# A nanobody against a BsuBI/PstI family restriction endonuclease

The target is a BsuBI/PstI family type II restriction endonuclease from Nostocaceae.

Target sequence: MIEGELKTFSPGGQNVLIEKIINEFAQRFTPEGRLIYIGDTDEKFAHFNELALQDLGVTVDSHGKMPDVIIHYLKNNWLVLIEAVTSHGPINPKRKKELQSLFAEIKIPLVMVTAFLSRKAMVEYLADIAWETDVWIAEDATHLIHFNGEYLLQTYKL

Starting nanobody, numbered sequentially along the chain: QVQLVESGGGLVQPGGSLRLSCAASGIISSLSNMGWYRQAPGKQRELVARSSFLGIIEYADSVKGRFTISRDNDKSTVYLQMNSLKPEDTAVYYCNIAELNFESGKWRDSWGQGTQVTVSS

This is the structural model for those sequences.
């Protein structure tokens, strides 16, 4: 059950970010990836979402809240789970665990991304972002911010 | 691709109004952007108004407050209400419908033949 979050949701702003994810993020970081899921409060994509999930053999517990966008990146065989954050929280440690549980039965590695419209929006949630996830900033669309605890100091030429 | 037919263009005096219509030959997916573009002689085609597949509406700065886009999904038709027309609005107006292929994430565009709008005294 996920209730309180719906009141903080700005449909217009989130839809802008979702369009940027499809038109910019997906083209750059998951080229030729299959769109599996687009979150929609009006359920206008429900039939497309159901078919794509079924093709993957994904059995999803209806009690769990789906991420805003799911892309199957075919080249690497990754399932990329993306939260489009405009007025609610990012993929924090609790949400990361929820997403892992939601897709526990599939054999496809998960990649988790929190998307924001701007760095200013991201900074408001900086403390909440889970380690071992990525952040994408739509206004600086060519780069990812890696929340990776495995690396020590390195050069950018690696 | 669907066939698109524009109508409603013509000659009008400054300050006048026109309503453009664009009818599609078939059913248009809900995963579609619908819009109007225009091209004046010697200029590049430019966006006038667009209604995105997620319901986001965009207008060119030059037409904000004067033009209104709307769509009727049941009739596979998109409209452009143009009020307070200026000589600078003179152009060929083109309807565009772009459908998103869910499996590849790629857009497929369909364009109309265009309808002339001329604003002159």
């Amino acid at each position: 059950m996920i209730e309180g979050e719906l009141k903080t949701f700005s449909p217009g702003g989130q839809n802008v970010l979702i369009e940027k994810i499809i038109n910019e993020f997906a083209q750059r970081f998951t080229p030729e990836g299959r769109l599996i899921y687009i979150g929609d409060t009006d359920e206008k994509f429900a039939h497309f979402n159901e078919l794509a999930l079924q093709d993957l053999g994904v059995t999803v517990d209806s009690h769990g809240k789906m991420p805003d966008v799911i892309i199957h990146y075919l080249k690497n065989n990754w399932l990329v789970l993306i939260e489009a954050v405009t007025s609610h929280g990012p993929i924090n440690p609790k949400r990361k665990k929820e997403l892992q549980s939601l897709f526990a039965e599939i054999k496809i590695p998960l990649v988790m991304v929190t998307a924001f419209l701007s760095r200013k929006a991201m900074v408001e949630y900086l403390a909440d972002i889970a380690w071992e996830t990525d952040v994408w900033i739509a206004e600086d669309a060519t780069h990812l911010i890696h929340f990776n605890g495995e690396y020590l100091l390195q050069t950018y030429k690696l | 691709q669907v066939q698109l037919v524009e109508s409603g263009g013509g000659l009008v005096q400054p300050g006048g109004s026109l309503r453009l219509s664009c009818a599609a030959s078939g059913i248009i997916s809900s995963l579609s952007n619908m819009g109007w573009y225009r091209q004046a002689p010697g200029k590049q085609r430019e966006l006038v108004a667009r209604s995105s597949f997620l319901g986001i509406i965009e207008y060119a700065d030059s037409v904000k407050g004067r033009f209104t886009i709307s769509r009727d999904n049941d009739k596979s038709t998109v409209y452009l209400q143009m009020n307070s027309l200026k000589p600078e609005d003179t152009a060929v107006y083109y309807c565009n419908i772009a459908e998103l292929n869910f499996e590849s994430g790629k857009w497929r565009d369909s364009w109309g033949q265009g309808t002339q709008v001329t604003v002159s005294s």

All structures and binding effects here are computed, and would need confirming by experiment.

## 1. R50K and S52N

Both mutations lie in the binder's CDR2. R50 has no steady contact with the target, while S52 hydrogen-bonds to the target's helical residue E19. Once they are made, the binder is predicted to grip the target more loosely than the starting design does.

The variant finds no reliable placement. Asparagine may fit poorly beside E19, but the two mutations cannot be separated. The starting design remains the incumbent.

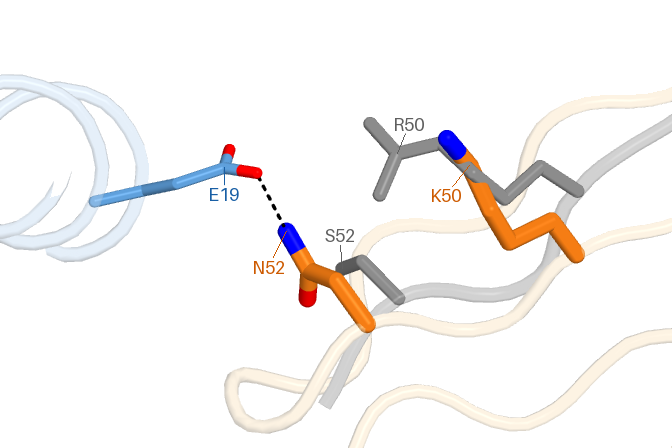
R50K and S52N beside target E19, with old side chains gray, new ones orange and target residues blue. Each close-up shows one of several predicted models, with close polar atoms joined by dashes; a bond that most other predictions lack is treated as absent in the text.

## 2. L54N

The binder's L54, also in CDR2, rests against target N15, I18, E19 and F45, and its backbone hydrogen-bonds to N15. Predicted engagement of the target by the L54N variant wanes.

Again the model gives no trustworthy complex. Asparagine is close to leucine in size but polar, and probably suits the nonpolar I18 and F45 badly. Leucine stays.

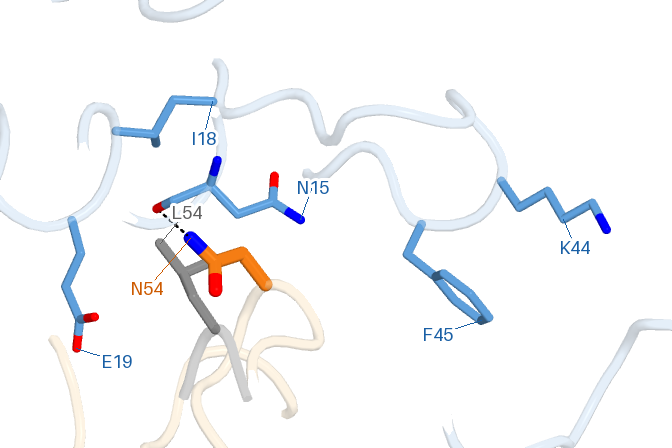
L54N with target N15, I18, E19 and F45.

## 3. L54I

This variant exchanges the same leucine, which spans target N15, I18, E19 and F45, for its isomer. The thing to know about L54I is that it leaves the predicted interaction essentially alone.

Isoleucine keeps the backbone bond and touches N15, I18 and F45. It loses E19, which gains a salt bridge from binder R50. Retaining hydrophobic character seems to matter more than where the side chain branches. The incumbent stands.

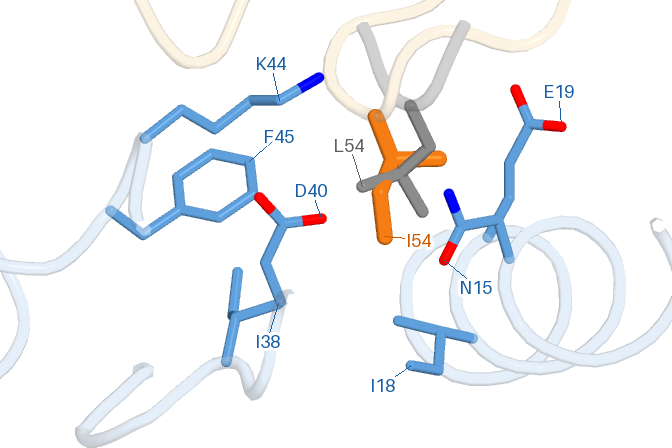
L54I among target N15, I18, E19, I38 and F45.

## 4. F102W

In CDR3, the binder's F102 makes a backbone-to-backbone hydrogen bond with target strand residue L35, and its ring meets L35, I38 and F48. The computed outcome of F102W is a complex of about the same stability.

Tryptophan preserves the bond and the F48 contact, trading side-chain contact with L35 and I38 for target A52. The larger ring apparently exchanges one surface for another without net gain, and is not adopted.

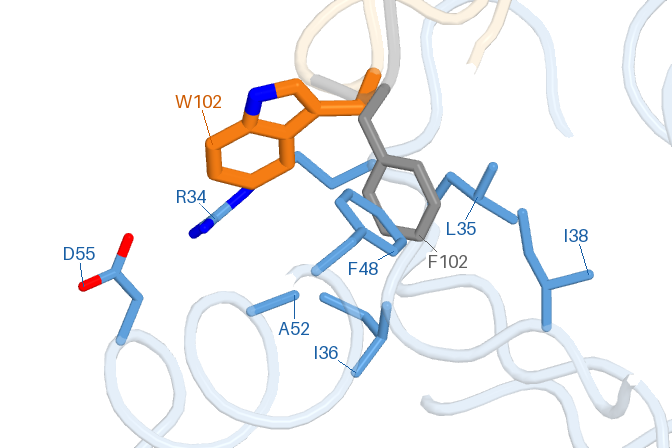
F102W with target L35, I38, F48 and A52.

## 5. L54M

Methionine now replaces the binder leucine lying against target N15, I18, E19 and F45. With L54M made, the binder is expected to hold the target more tightly than the incumbent does.

M54 keeps all of leucine's contacts and also reaches target I38, while binder S30 gains a hydrogen bond to the backbone of target K44. A longer, flexible, nonpolar chain probably fills this site more completely. The variant becomes the incumbent.

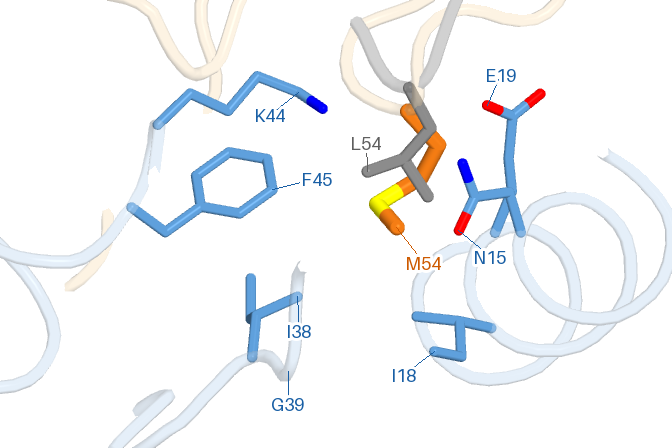
L54M among target N15, I18, E19, I38 and F45.

## 6. I56L

In the incumbent, CDR2 residue I56 lies against N15 and V16 of the target helix. Modelled engagement by the I56L variant persists largely unchanged.

Leucine keeps V16 and touches E19 in place of N15. Either isomer seems to cover this stretch of helix adequately, and I56 is retained.

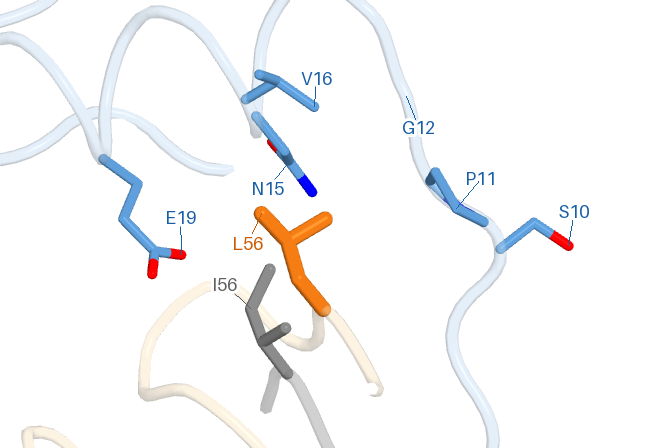
I56L beside target N15, V16 and E19.

## 7. L31F and S52G

The binder's CDR1 residue L31 contacts target F45 and F48, and its S52 bonds to target E19. The thing to know about L31F with S52G is that the pair weakens the predicted interaction.

F31 meets I38 and F45 but leaves F48, and G52 only grazes E19. The backbones of binder F53 and M54 now bond to E19, while the M54 bond to target N15 and the S30 bond to target K44 disappear. Losing the hydroxyl may let CDR2 shift, though the bulkier F31 could also be responsible. Neither mutation is kept.

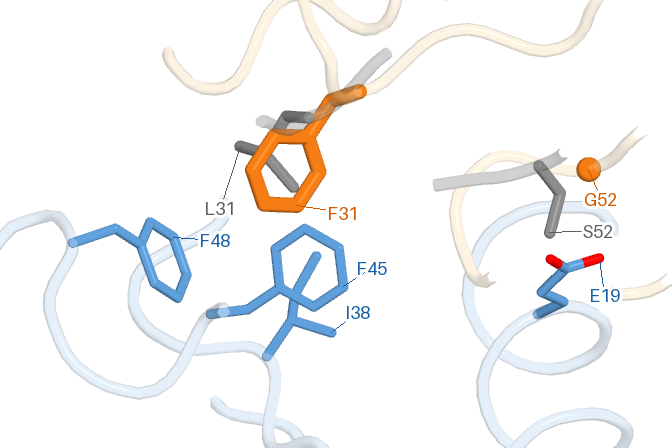
L31F and S52G with target E19, I38, F45 and F48.

## 8. G105L

The binder's G105, in CDR3, engages the target only through a backbone hydrogen bond to Q27. The predicted outcome of G105L is a greatly stabilized complex.

Leucine keeps that bond and settles against G33, in a target loop, and I71, in a strand. It likely covers nonpolar surface that glycine leaves bare, and may also restrain CDR3. The gain comes even though binder S30 loses its bond to target K44 and binder L100 loses contact with target L35. This variant is the new incumbent.

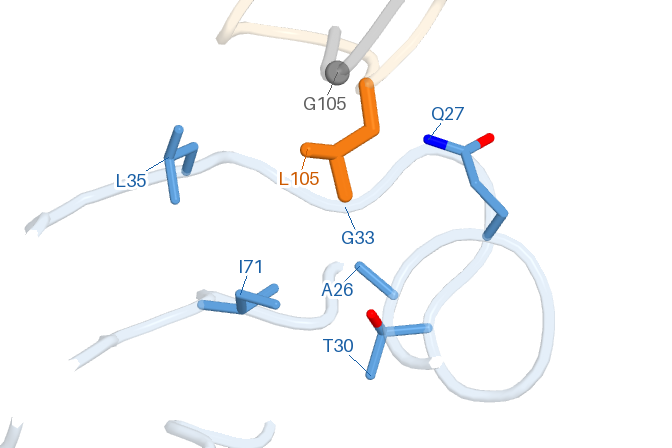
G105L with target Q27, G33, L35 and I71.

## 9. S104T and L105G

The binder's S104 brushes target E32 and G33, and its neighbor L105 covers G33 and I71. Once S104T and L105G are made, the modelled grip is looser than the incumbent's.

T104 makes only glancing contact with E32. G105 retains the Q27 bond but gives up G33 and I71. Given the effect of G105L alone, removing the leucine is the likely cause, although threonine's share is unknown. Both mutations are discarded.

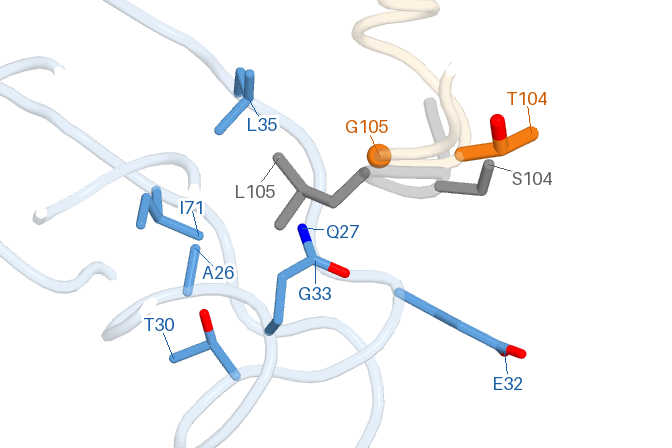
S104T and L105G with target Q27, E32, G33 and I71.

## 10. F102I

In the incumbent, binder F102 bonds to the backbone of target L35 and leans on F48. Predicted engagement by the F102I variant stays about level.

Isoleucine keeps the bond and touches both L35 and F48, while binder F53 picks up target I38. Since tryptophan is also tolerated, this position seems to accept varied hydrophobic shapes, aromatic or not. F102 stays.

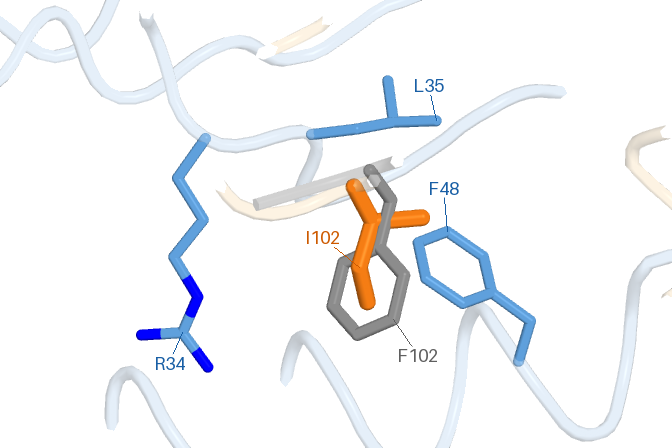
F102I with target R34, L35 and F48.

## 11. S52T and S104D

Binder S52 hydrogen-bonds to target E19, and binder S104 sits at the fringe of target E32 and G33. The thing to know about S52T with S104D is that together they strengthen the computed interaction.

T52 keeps the hydrogen bond and adds close contact with E19, plausibly through its extra methyl group. D104 lies against E32, and binder E58 comes near E19. Both are pairings of like charges, so the contacts explain the gain only in part, and neither mutation can take sole credit. Both pass into the new incumbent.

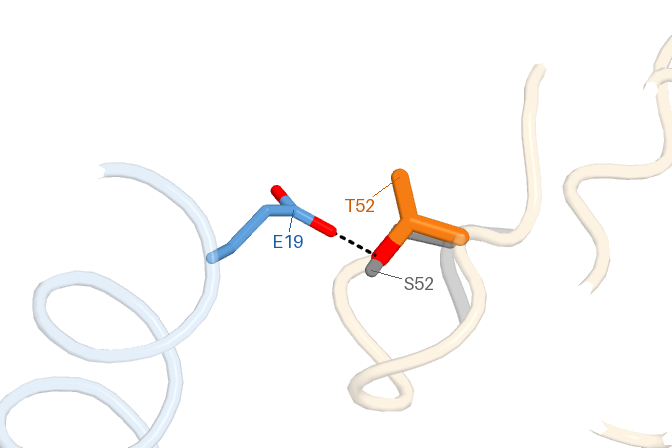
S52T beside target E19.

## 12. T52A and L100N

The binder's T52 bonds to and presses against target E19, while its CDR3 residue L100 lightly touches target I22 and L35. The computed outcome of T52A with L100N is a severely destabilized complex.

Alanine cannot form the side-chain bond and scarcely reaches E19, and N100 has no lasting target contact. Binder L31 also loses target L35. The missing hydroxyl is a plausible cause, but a polar residue at 100 could disturb CDR3 as well. The incumbent is unchanged.

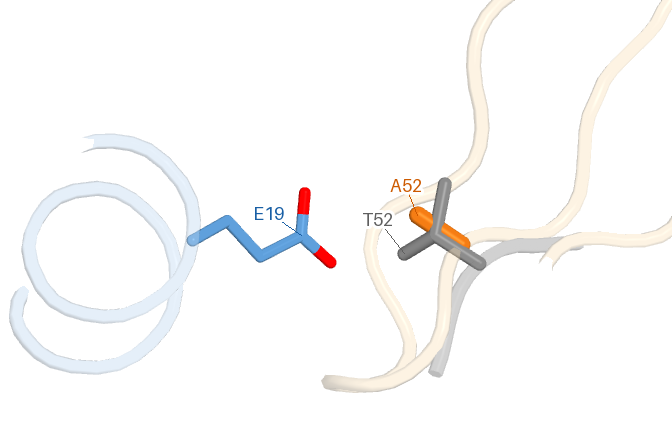
T52A beside target E19.

## 13. L31K

The binder's L31 now sits against a hydrophobic cluster of target L35, F45 and F48. With L31K in place, the binder is predicted to grip less firmly than the incumbent.

Lysine retains only F45. Binder F102 and L105 gain contact with L35, apparently without making up the loss. A charged side chain is probably a poor partner for this cluster, and L31 is kept.

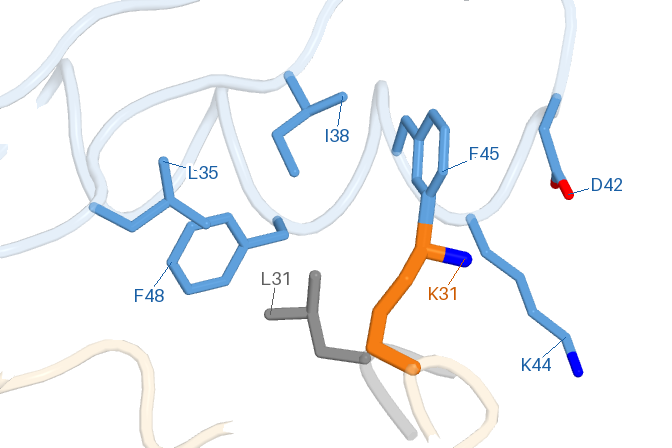
L31K with target L35, F45 and F48.

## 14. M54H

The binder's M54 contacts target N15, I18, E19, I38 and F45, with a backbone bond to N15. Modelled engagement by the M54H variant falls sharply.

Yet histidine keeps those contacts, touches D40, and adds hydrogen bonds to N15, E19 and the backbone of G39. Elsewhere, binder L31 loses target L35, and binder L105 loses a backbone bond with target G33. The new contacts do not explain the drop. As with asparagine, burying a polar group here may cost more in lost hydration than it returns. Methionine stays.

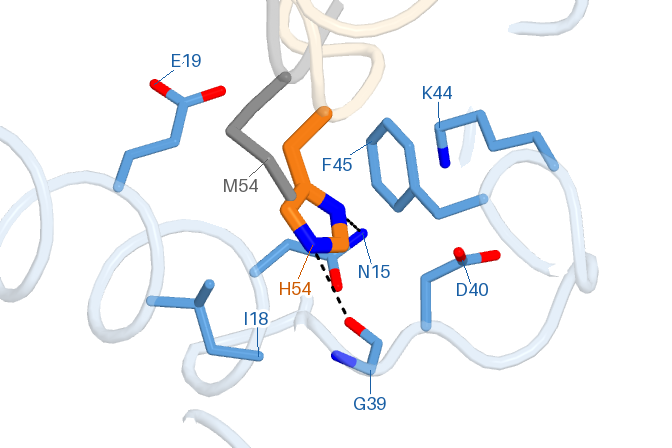
M54H among target N15, I18, E19, G39, D40 and F45.

## 15. M54L and I56F

Binder M54 reaches from the target helix to I38 and F45, and binder I56 now touches target V16 and E19. The thing to know about M54L with I56F is that the pair greatly weakens the predicted interaction.

L54 gains a backbone bond to E19 but falls short of I38, and F56 meets N15 and V16 while leaving E19. Binder L31 loses target L35. The reversion probably forfeits methionine's advantage, and the ring at 56 may add strain, though it is not tested alone. Neither is carried forward.

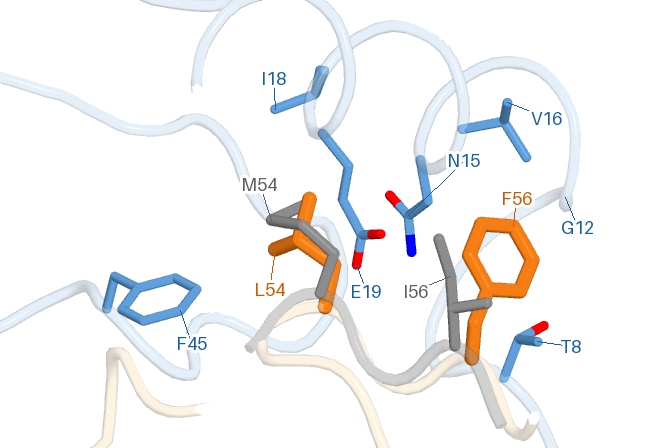
M54L and I56F with target N15, V16, I18, E19 and F45.

## 16. T52R

Arginine replaces the binder threonine that bonds to and rests against target E19. The predicted outcome of T52R is a less stable complex.

R52 forms a salt bridge with E19, and the like-charge approach of binder E58 disappears, but binder I56 loses its E19 contact. The long side chain may crowd a space better suited to a small hydroxyl residue, outweighing the favorable charge. T52 is retained.

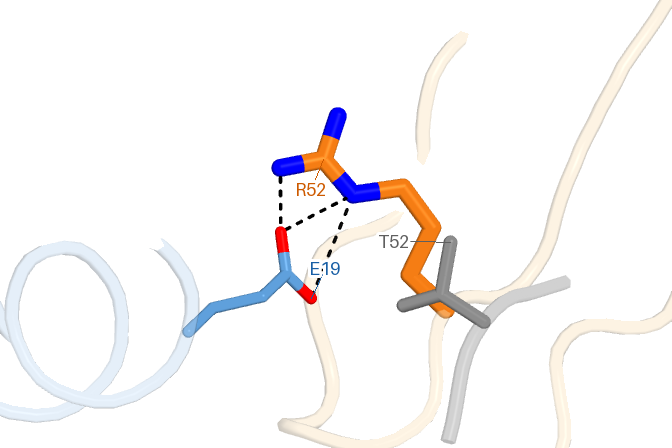
T52R beside target E19.

## What the target favors

The best design is that of variant 11, carrying S52T, L54M, S104D and G105L. It has a confidently modelled interface and is predicted to bind far better than the start.

Final sequence: QVQLVESGGGLVQPGGSLRLSCAASGIISSLSNMGWYRQAPGKQRELVARSTFMGIIEYADSVKGRFTISRDNDKSTVYLQMNSLKPEDTAVYYCNIAELNFEDLKWRDSWGQGTQVTVSS

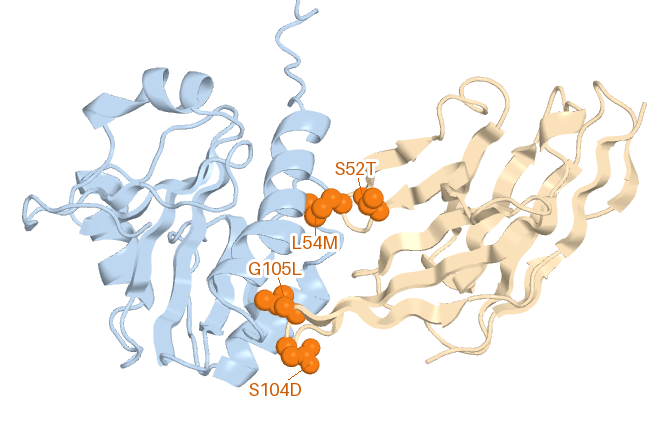
The whole final complex, with the target pale blue, the binder pale orange and side chains that differ from the start as orange spheres.

The predictions favor nonpolar side chains at key binder positions: leucine at 105 over target G33 and I71, methionine at 54 reaching target I18, I38 and F45, and leucine at 31 against target L35, F45 and F48. Binder position 52 appears to prefer a small hydroxyl residue bonded to target E19. Position 102 accepts phenylalanine, tryptophan or isoleucine, all keeping the backbone bond to target L35, and 56 accepts isoleucine or leucine.

D104 accompanies a gain but is never tested alone. The final model also has salt bridges from binder E103 and K106 to target R34 and E32, and a hydrogen bond from binder W107 to target N23, none of them probed by mutation.

The predictions disfavor polar residues at binder position 54, lysine at 31, glycine at 105 and arginine at 52, with more tentative warnings against removing the hydroxyl at 52 or placing a ring at 56. On this surface, they reward well-fitted hydrophobic contact more reliably than added hydrogen bonds or salt bridges.